The target is the lipoyl-binding domain of yeast dihydrolipoyllysine-residue succinyltransferase, a component of the mitochondrial 2-oxoglutarate dehydrogenase complex. The site spans strands and loops, combining nonpolar patches, acidic side chains and exposed backbone. The binder is an antibody Fv.

Target sequence: STSIEVPPMAESLTEGSLKEYTKNVGDFIKEDELLATIETDKIDIEVNSPVSGTVTKLNFKPEDTVTVGEELAQVE

Starting design: VH: QVQLQESGPGLVKPSQTLSLTCSFSGFSFSINYLHAGWIRQPSGKGLEWLAHISLSDSTYYNPSLKSRLTISKDTSKNQVSLKITSVTAADTAVYFCARIDHYIQSLLDWGQGTLVTVSS VL: DIQMTQSTSSLSASVGDRVTITCRASQDSSNYFSWYQQKPGKAVKLLIYYIIFLQSGVPSRFSGSGSGTDYTLTISSLQQEDFATYFCLQKHGSLFTFGQGTKLEIK

Here is the predicted structure of the unmutated complex.
Amino acid sequence: STSIEVPPMAESLTEGSLKEYTKNVGDFIKEDELLATIETDKIDIEVNSPVSGTVTKLNFKPEDTVTVGEELAQVE
Amino acid sequence: QVQLQESGPGLVKPSQTLSLTCSFSGFSFSINYLHAGWIRQPSGKGLEWLAHISLSDSTYYNPSLKSRLTISKDTSKNQVSLKITSVTAADTAVYFCARIDHYIQSLLDWGQGTLVTVSS
Amino acid sequence: DIQMTQSTSSLSASVGDRVTITCRASQDSSNYFSWYQQKPGKAVKLLIYYIIFLQSGVPSRFSGSGSGTDYTLTISSLQQEDFATYFCLQKHGSLFTFGQGTKLEIK
């Protein structure tokens, strides 16, 4: 399985707010397909899946604070 | 600091297959997460994306060249290779490899490039 | 397919000038957009990723902006070492596409 993490951002910007996931647990996601959007005070950050597979874990809810390096999701 | 080194034949005759290898060194953490691509630049021209290979070994190619290109990786040797079949003078270029960060999808580290000339 | 257009192939400016280099995508924007600097004899250097984020070690005079299909790289006060060719890059889906490049020449 593959852990999908909050991506690196600017040096002074280490966290954001989860805006949404595009999938539910049990859904298939294709490599490079949009998985999540993270809202920051600069721009929205789009997180695409680096692998194809079934989403097995979504660790946050909309409006939750997410920090660089935390696991957003798991794909198998 | 990741370092990349391209290796290629220098000179290739038309209709032959061009083979290039990119060696990666300087990994200070996981070497199993090699995500890399190949770019070329003909003399006096811009950069052209050729191919990349993902962390999961999926391969992706420039559609205009797809039938002639093969990218592969050998993570045990920290190498990524590119083959271009049926070369012509239009394939004369400097060839670069680059490491792709899979989260930001940007080319963090580039090799210096290797010139390949297609000439009879 | 995505085309990235840098309509200006060559640009001349003086040290101290504010310089803007533009890039236009033919369709749908993607936040996977970056700017690169190429100088003869040196490895190509990432300047900006995610449209606006400055890569570590890049001087603060460089900045990026953009939305939709229009993107800019700005050098707020041009320095002698900024002579280079600048390329934009976007990933859309699984494909990467470079702009044609803009060569920056100092008068």
């Amino acid at each position: 399985s593959t852990s999908i993490e909050v991506p690196p951002m600017a040096e002074s910007l280490t966290e954001g707010s989860l805006k949404e996931y595009t999938k539910n647990v049990g859904d298939f996601i294709k490599e490079d397909e949009l998985l999540a959007t993270i809202e920051t005070d600069k721009i929205d950050i789009e997180v695409n899946s680096p692998v194809s597979g079934t989403v097995t874990k979504l660790n946050f809810k909309p409006e939750d604070t997410v920090t660089v390096g935390e696991e957003l999701a798991q794909v198998e | 600091q990741v370092q990349l080194q391209e290796s290629g034949p220098g000179l290739v005759k038309p209709s032959q297959t061009l083979s290039l290898t990119c060696s990666f060194s300087g990994f200070s953490f996981s070497i199993n997460y090699l995500h890399a691509g190949w770019i070329r630049q003909p003399s006096g021209k811009g950069l052209e994306w050729l191919a990349h290979i993902s962390l999961s070994d999926s391969t992706y190619y420039n559609p205009s060249l797809k039938s002639r290109l093969t990218i592969s990786k050998d993570t045990s040797k920290n190498q990524v290779s590119l083959k271009i079949t049926s070369v012509t003078a239009a394939d004369t270029a400097v060839y670069f490899c680059a490491r792709i960060d899979h989260y930001i999808q940007s080319l963090l580290d580039w090799g210096q490039g290797t010139l390949v000339t297609v000439s009879s | 397919d995505i085309q990235m257009t840098q309509s200006t192939s060559s640009l001349s400016a003086s040290v101290g000038d504010r310089v803007t280099i533009t890039c236009r995508a033919s369709q749908d924007s993607s936040n996977y957009f970056s700017w690169y600097q190429q100088k003869p004899g040196k490895a190509v250097k990432l300047l900006i990723y995610y449209i606006i984020f400055l890569q570590s070690g890049v001087p603060s005079r460089f900045s990026g902006s953009g939305s939709g299909t229009d993107y800019t790289l700005t050098i707020s006060s041009l320095q002698q070492e900024d002579f280079a060719t600048y390329f934009c890059l976007q990933k859309h889906g699984s494909l990467f596409t470079f702009g044609q490049g803009t060569k920056l020449e100092i008068k």

Numbering is sequential along each chain, with antibody residues marked heavy or light. All structures and binding effects here are computed, not measured. Each design is built from the running best, initially the starting design, and compared with it.

## Design 1

What happens to binding with light F53→A + light S94→T? Predicted binding falls sharply.

Light F53, in CDR-L2, rests against a largely nonpolar patch of target M9, A10, L13, I43 and I45, while light S94, in CDR-L3, hydrogen-bonds to target D32. The variant has no reliable docked structure. Alanine probably leaves the patch uncovered, though threonine may contribute to the loss.

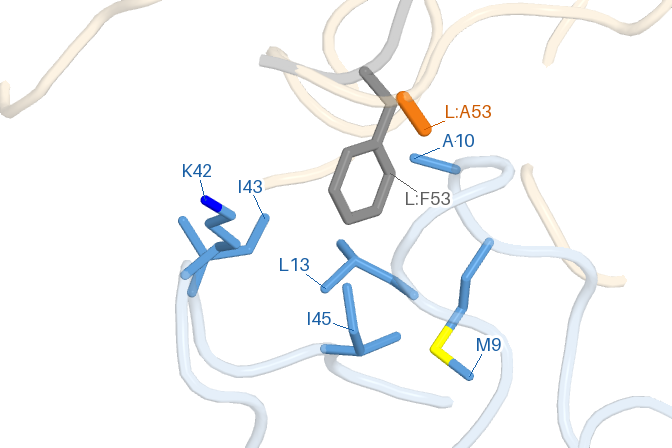
Light F53→A beside target M9, A10, L13, I43 and I45, with the old side chain gray, the new one orange and the target blue. In every panel, a dashed line is a polar contact in that particular model; a bond that most other predictions lack is treated as absent in the text.

## Design 2

Would light Y32→S + light F33→L be a gain or a loss? Neither, by prediction.

In CDR-L1, light Y32 hydrogen-bonds to the backbone of target E46 and N48 and leans on N48. Serine gives up these contacts, but heavy H102, in CDR-H3, now touches N48 and bonds to its backbone, perhaps compensating. Neither residue at light 33 holds the target.

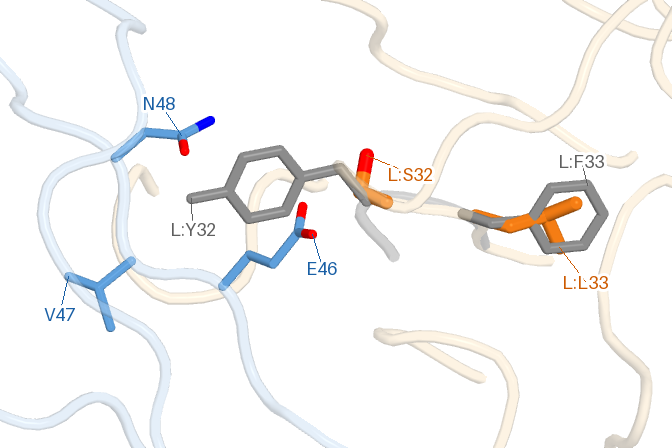
Light Y32→S + light F33→L near target E46, V47 and N48.

## Design 3

Does heavy S56→F + light F53→G make a weaker binder? Yes, a much weaker one is predicted.

Heavy S56, in CDR-H2, hydrogen-bonds to target E31, which a phenylalanine side chain cannot do. Glycine leaves no side chain to cover the nonpolar patch. Either could explain why the complex cannot be modelled with confidence.

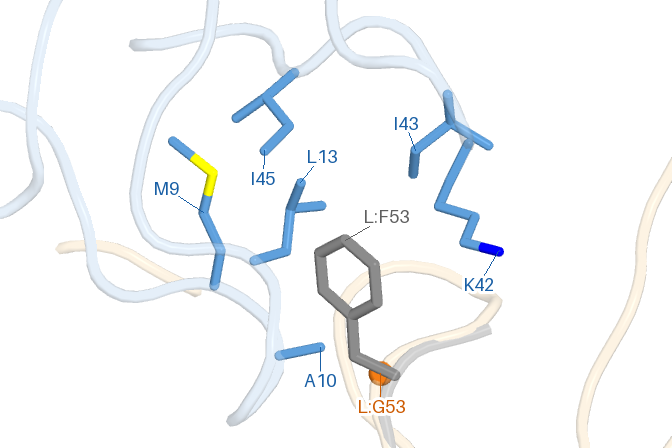
Light F53→G, laid onto the earlier pose, by target M9, L13, I43 and I45.

## Design 4

Is binding gained or reduced with heavy Y103→K + heavy I104→P? It is greatly reduced in the prediction.

In CDR-H3, heavy Y103 bonds to the backbone of target E5 and lies along E5, P7 and P8, and heavy I104 also touches P8. No dependable placement emerges for the variant. Lysine lacks a flat ring to set against prolines, and the new proline may distort the loop.

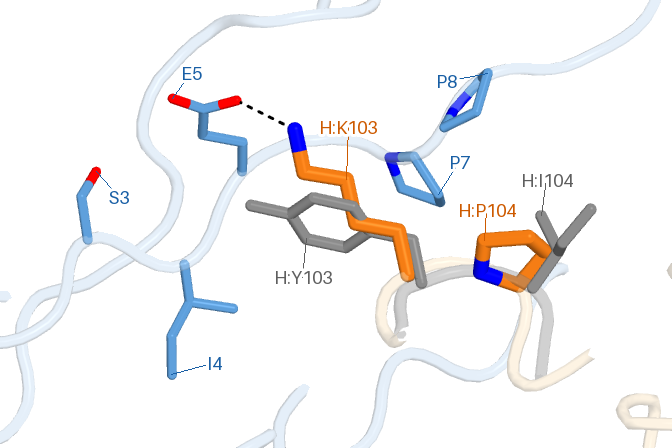
Heavy Y103→K + heavy I104→P beside target E5, P7 and P8.

## Design 5

Does heavy S58→T + light Y32→S weaken or strengthen the grip? The modelled grip is essentially unchanged.

Threonine keeps the hydroxyl and the hydrogen bond that heavy S58 makes to target E31. Light S32 again lets go of the target as heavy H102 takes up target N48, and heavy L55 now meets target V51.

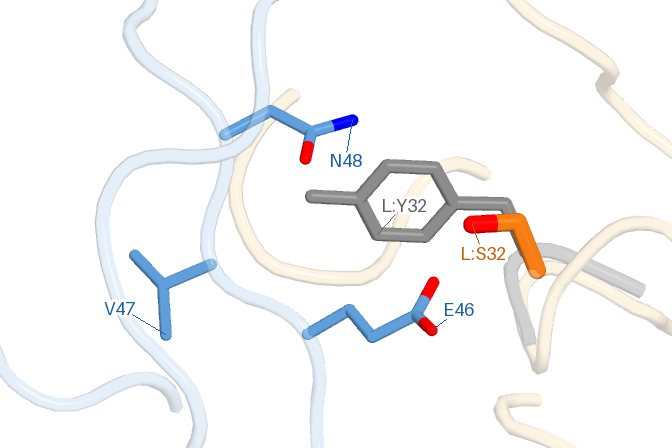
Light Y32→S near target E46, V47 and N48.

## Design 6

Would heavy S54→N + light G93→S outcompete the running best? No, it is expected to lose.

Asparagine preserves heavy S54's hydrogen bond to target E31 and adds close contact. Light G93 only grazes target D32, and serine makes no lasting contact. Elsewhere, light Y50 reaches target P7, but heavy Y103 loses target P8 and its bond to the E5 backbone, which may outweigh the additions.

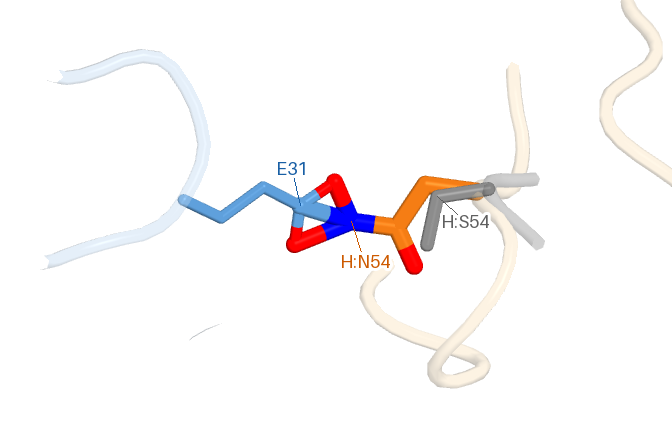
Heavy S54→N beside target E31.

## Design 7

Suppose we introduce heavy Y60→F + light F53→Y: what happens? Computed binding drops steeply.

Heavy Y60 touches and hydrogen-bonds to target E31, and phenylalanine removes its donor hydroxyl. Light 53 gains a hydroxyl that may sit poorly in the nonpolar patch. The docking becomes uncertain, so neither change can be singled out.

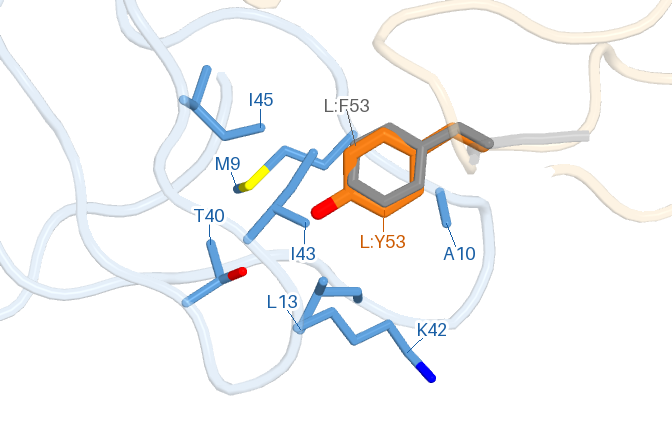
Light F53→Y among target M9, L13, T40, I43 and I45.

## Design 8

Is light I52→D + light F53→L a gain or a loss? A large predicted loss.

Light I52 lies against target K42 and I43. Aspartate might seem to suit the lysine, but it sacrifices nonpolar surface, while leucine offers less coverage than the ring at light 53. With no trustworthy model of the complex, both explanations remain inferences.

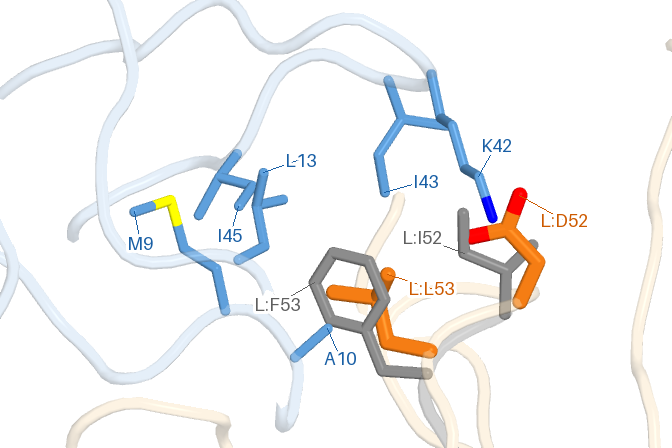
Light I52→D + light F53→L by target M9, L13, K42, I43 and I45.

## Design 9

Does light Y32→S + light L95→R weaken the binder? No, expected binding is about the same.

Neither leucine nor arginine at light 95 steadily touches the target. Once more, light Y32's contacts disappear and heavy H102 engages target N48, suggesting that this tyrosine is replaceable.

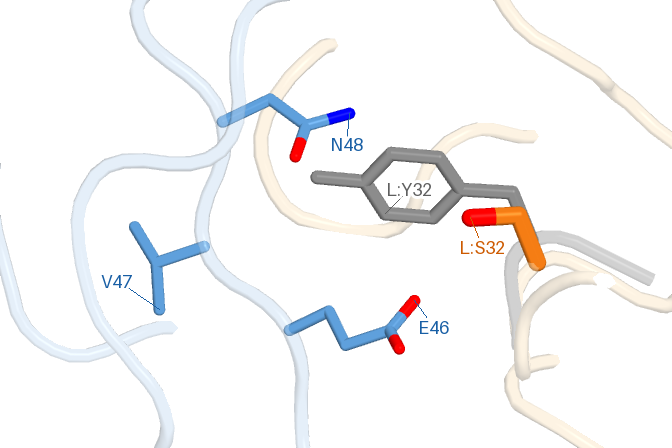
Light Y32→S near target E46, V47 and N48.

## Design 10

Is binding gained or reduced with light Y32→D + light K91→A? Much reduced, the prediction says.

Alanine removes the salt bridge between light K91, in CDR-L3, and target D32. Aspartate puts negative charge near target E46. No convincing bound arrangement results. Since serine is tolerated at light 32, repulsion or the missing bridge is a likelier cause than losing the ring.

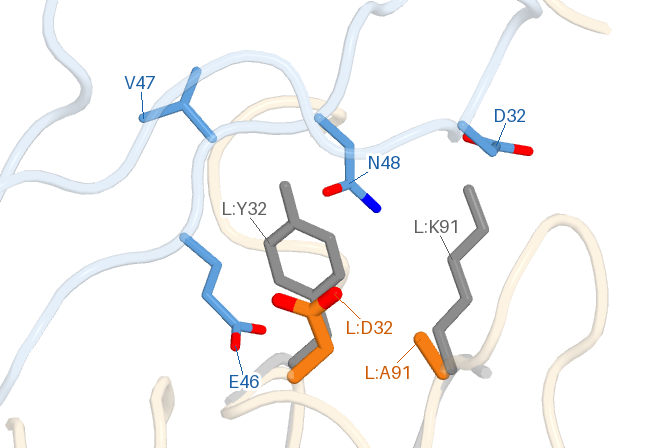
Light Y32→D + light K91→A, laid onto the earlier pose, with target D32, E46 and N48.

## Design 11

Does heavy Y103→M + light Y49→D loosen or tighten the grip? It loosens the computed grip.

Methionine leaves the tyrosine's place along target E5, P7 and P8 for target I4 and P50. Light Y49, a framework residue, bonds to the backbone of target M9, whereas the shorter aspartate makes no steady contact. A new touch between heavy L55 and target V51 apparently cannot repay the lost backbone bonds.

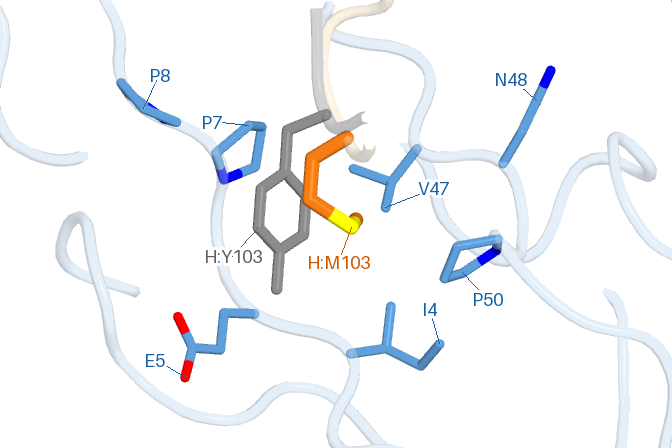
Heavy Y103→M near target I4, E5, P7, P8 and P50.

## Design 12

Would heavy Y103→M + light K91→Y beat the running best? No, it is predicted to fall behind.

Here methionine stays against target E5, P7 and P8 but lacks the backbone bond. Light Y91 touches and hydrogen-bonds to target D32, replacing the salt bridge with an uncharged partner. Light Y50 gains target I43, while light Y32 loses its bond to the target N48 backbone. The weakened polar contacts may explain the decline.

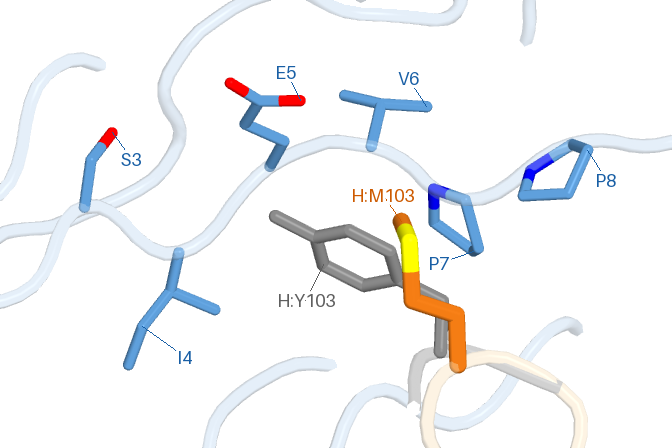
Heavy Y103→M beside target E5, P7 and P8.

## Design 13

What does heavy Y60→F + light F53→I do to binding? Modelled binding decreases greatly.

The hydroxyl serving target E31 is again removed, and branched isoleucine may fit the nonpolar patch less well than a flat ring. The antibody cannot be placed reliably, leaving each change's share unknown.

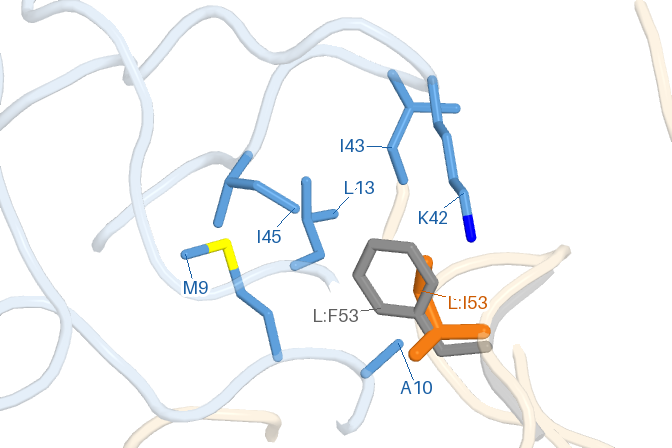
Light F53→I against target M9, A10, L13, I43 and I45.

## Design 14

Would heavy Y60→I + light I52→K be a gain or a loss? A severe loss is expected.

Isoleucine cannot hydrogen-bond to target E31, and lysine brings positive charge toward target K42 in place of a nonpolar contact. The binding geometry is unresolved even with light F53 intact, so that ring alone seems insufficient.

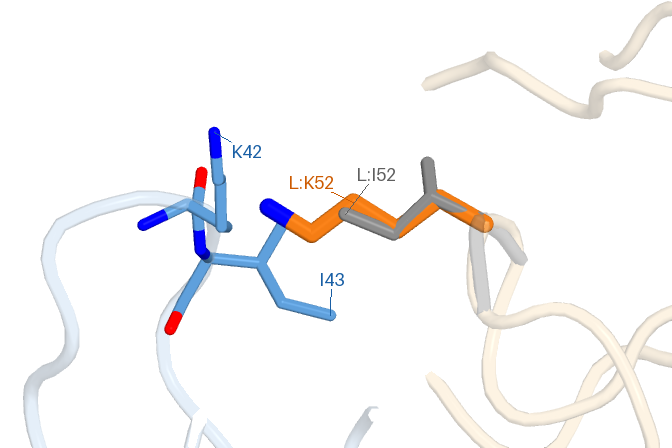
Light I52→K, laid onto the earlier pose, beside target K42 and I43.

## Design 15

Does light Y32→W + light F53→N make a weaker binder? Yes, far weaker by computation.

Tryptophan is bulkier than the tyrosine beside target E46 and N48 and lacks its hydroxyl. Asparagine presents a small polar group to the nonpolar patch. No credible docking emerges, consistent with the other replacements of light F53.

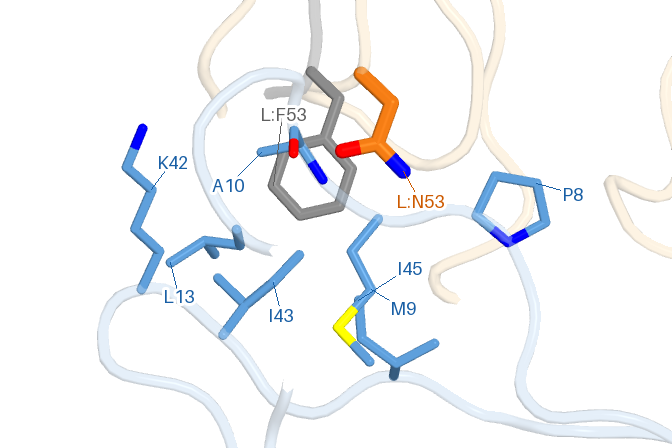
Light F53→N near target M9, A10, L13, I43 and I45.

## Design 16

Is binding gained or reduced with heavy Y33→R + light S29→I? Predicted binding is gained, and this becomes the running best.

These positions, in CDR-H1 and CDR-L1, have no steady target contact before or after, so contacts do not explain the gain. Arginine's charge might suit the acidic target, or either change might reshape its loop. Both are carried forward.

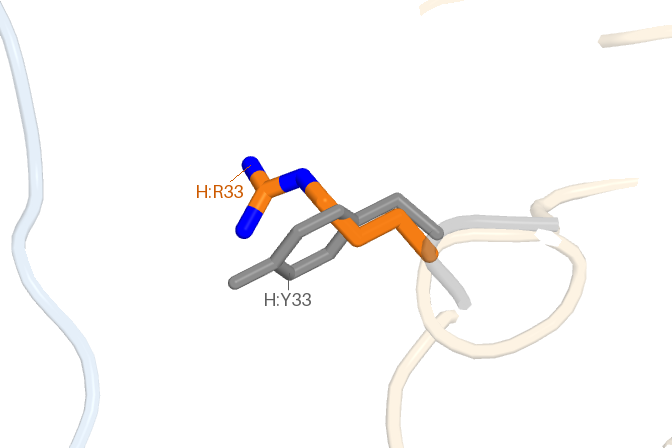
Heavy Y33→R, with no target residue close enough to be drawn.

## Design 17

Does light F53→V + light S94→H weaken or strengthen the grip? It greatly weakens the predicted grip.

Valine probably covers too little of the nonpolar patch, and histidine may be too large to reproduce serine's bond to target D32. The modelled complex is too uncertain to separate these effects.

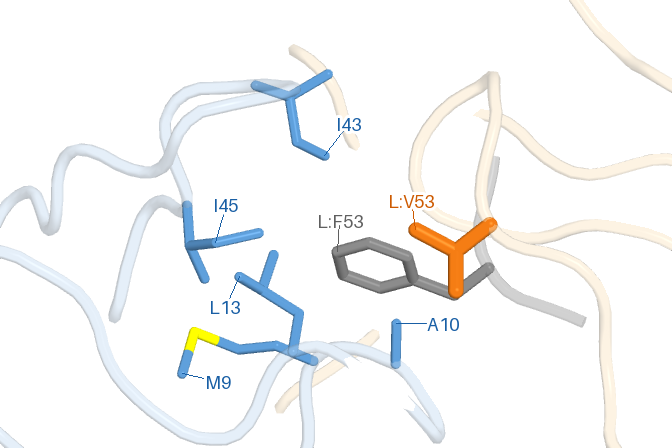
Light F53→V by target M9, A10, L13, I43 and I45.

## Design 18

Would heavy L34→Y + heavy S58→T outcompete the running best? Yes, by a wide predicted margin, and both changes are kept.

Neither residue at heavy 34, in CDR-H1, steadily touches the target, and heavy T58 retains the bond to target E31. Heavy H102 now meets target N48 and bonds to its backbone. Light Y32 loses its own bond to that backbone but settles against target E46, while heavy Y60 eases off target E31, keeping its hydrogen bond. Heavy S58→T brought no gain alongside light Y32→S, hinting at an indirect role for heavy Y34, but neither change is isolated.

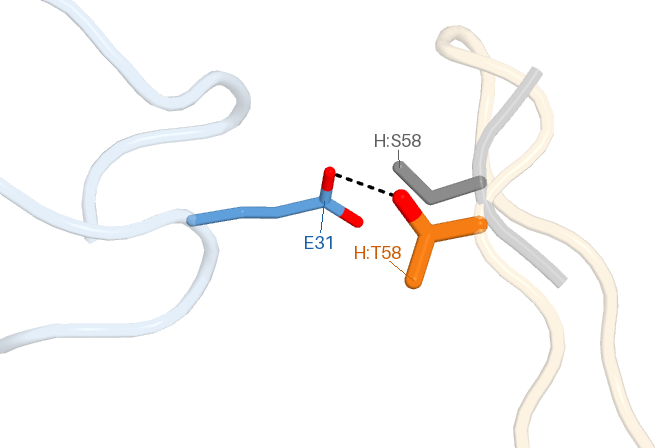
Heavy S58→T beside target E31.

## The overall best

Design 18 carries heavy Y33→R + heavy L34→Y + heavy S58→T + light S29→I. Its interface is modelled with confidence, and it is predicted to bind far better than the start.

Final design: VH: QVQLQESGPGLVKPSQTLSLTCSFSGFSFSINRYHAGWIRQPSGKGLEWLAHISLSDTTYYNPSLKSRLTISKDTSKNQVSLKITSVTAADTAVYFCARIDHYIQSLLDWGQGTLVTVSS VL: DIQMTQSTSSLSASVGDRVTITCRASQDISNYFSWYQQKPGKAVKLLIYYIIFLQSGVPSRFSGSGSGTDYTLTISSLQQEDFATYFCLQKHGSLFTFGQGTKLEIK

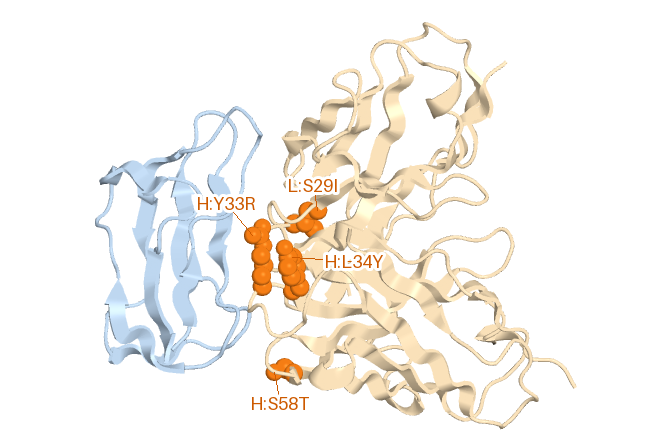
The final complex, with the target pale blue, the binder pale orange and side chains that differ from the start as orange spheres.

## What this target wants

Because every design combines changes, preferences at single positions are inferences. The predictions favor phenylalanine at light 53 over the target's patch around M9, L13, I43 and I45, with nonpolar light I52 alongside. Every design replacing either fares far worse.

At the acidic residues, they favor hydroxyl donors: heavy S54, S56, T58 and Y60 around target E31, and light S94 with positively charged light K91 at target D32. Heavy Y103 and I104 suit the target's E5–P8 stretch, while light Y49 and heavy H102 bond to the backbone of target M9 and N48. Light 32 accepts tyrosine or serine.

The predictions discourage shrinking or adding polarity to the ring at light 53, charging light 52, and removing donors to target E31, D32 or the E5 backbone. They favor preserving those contacts while varying nearby CDR-H1 and CDR-L1 positions that do not touch the target.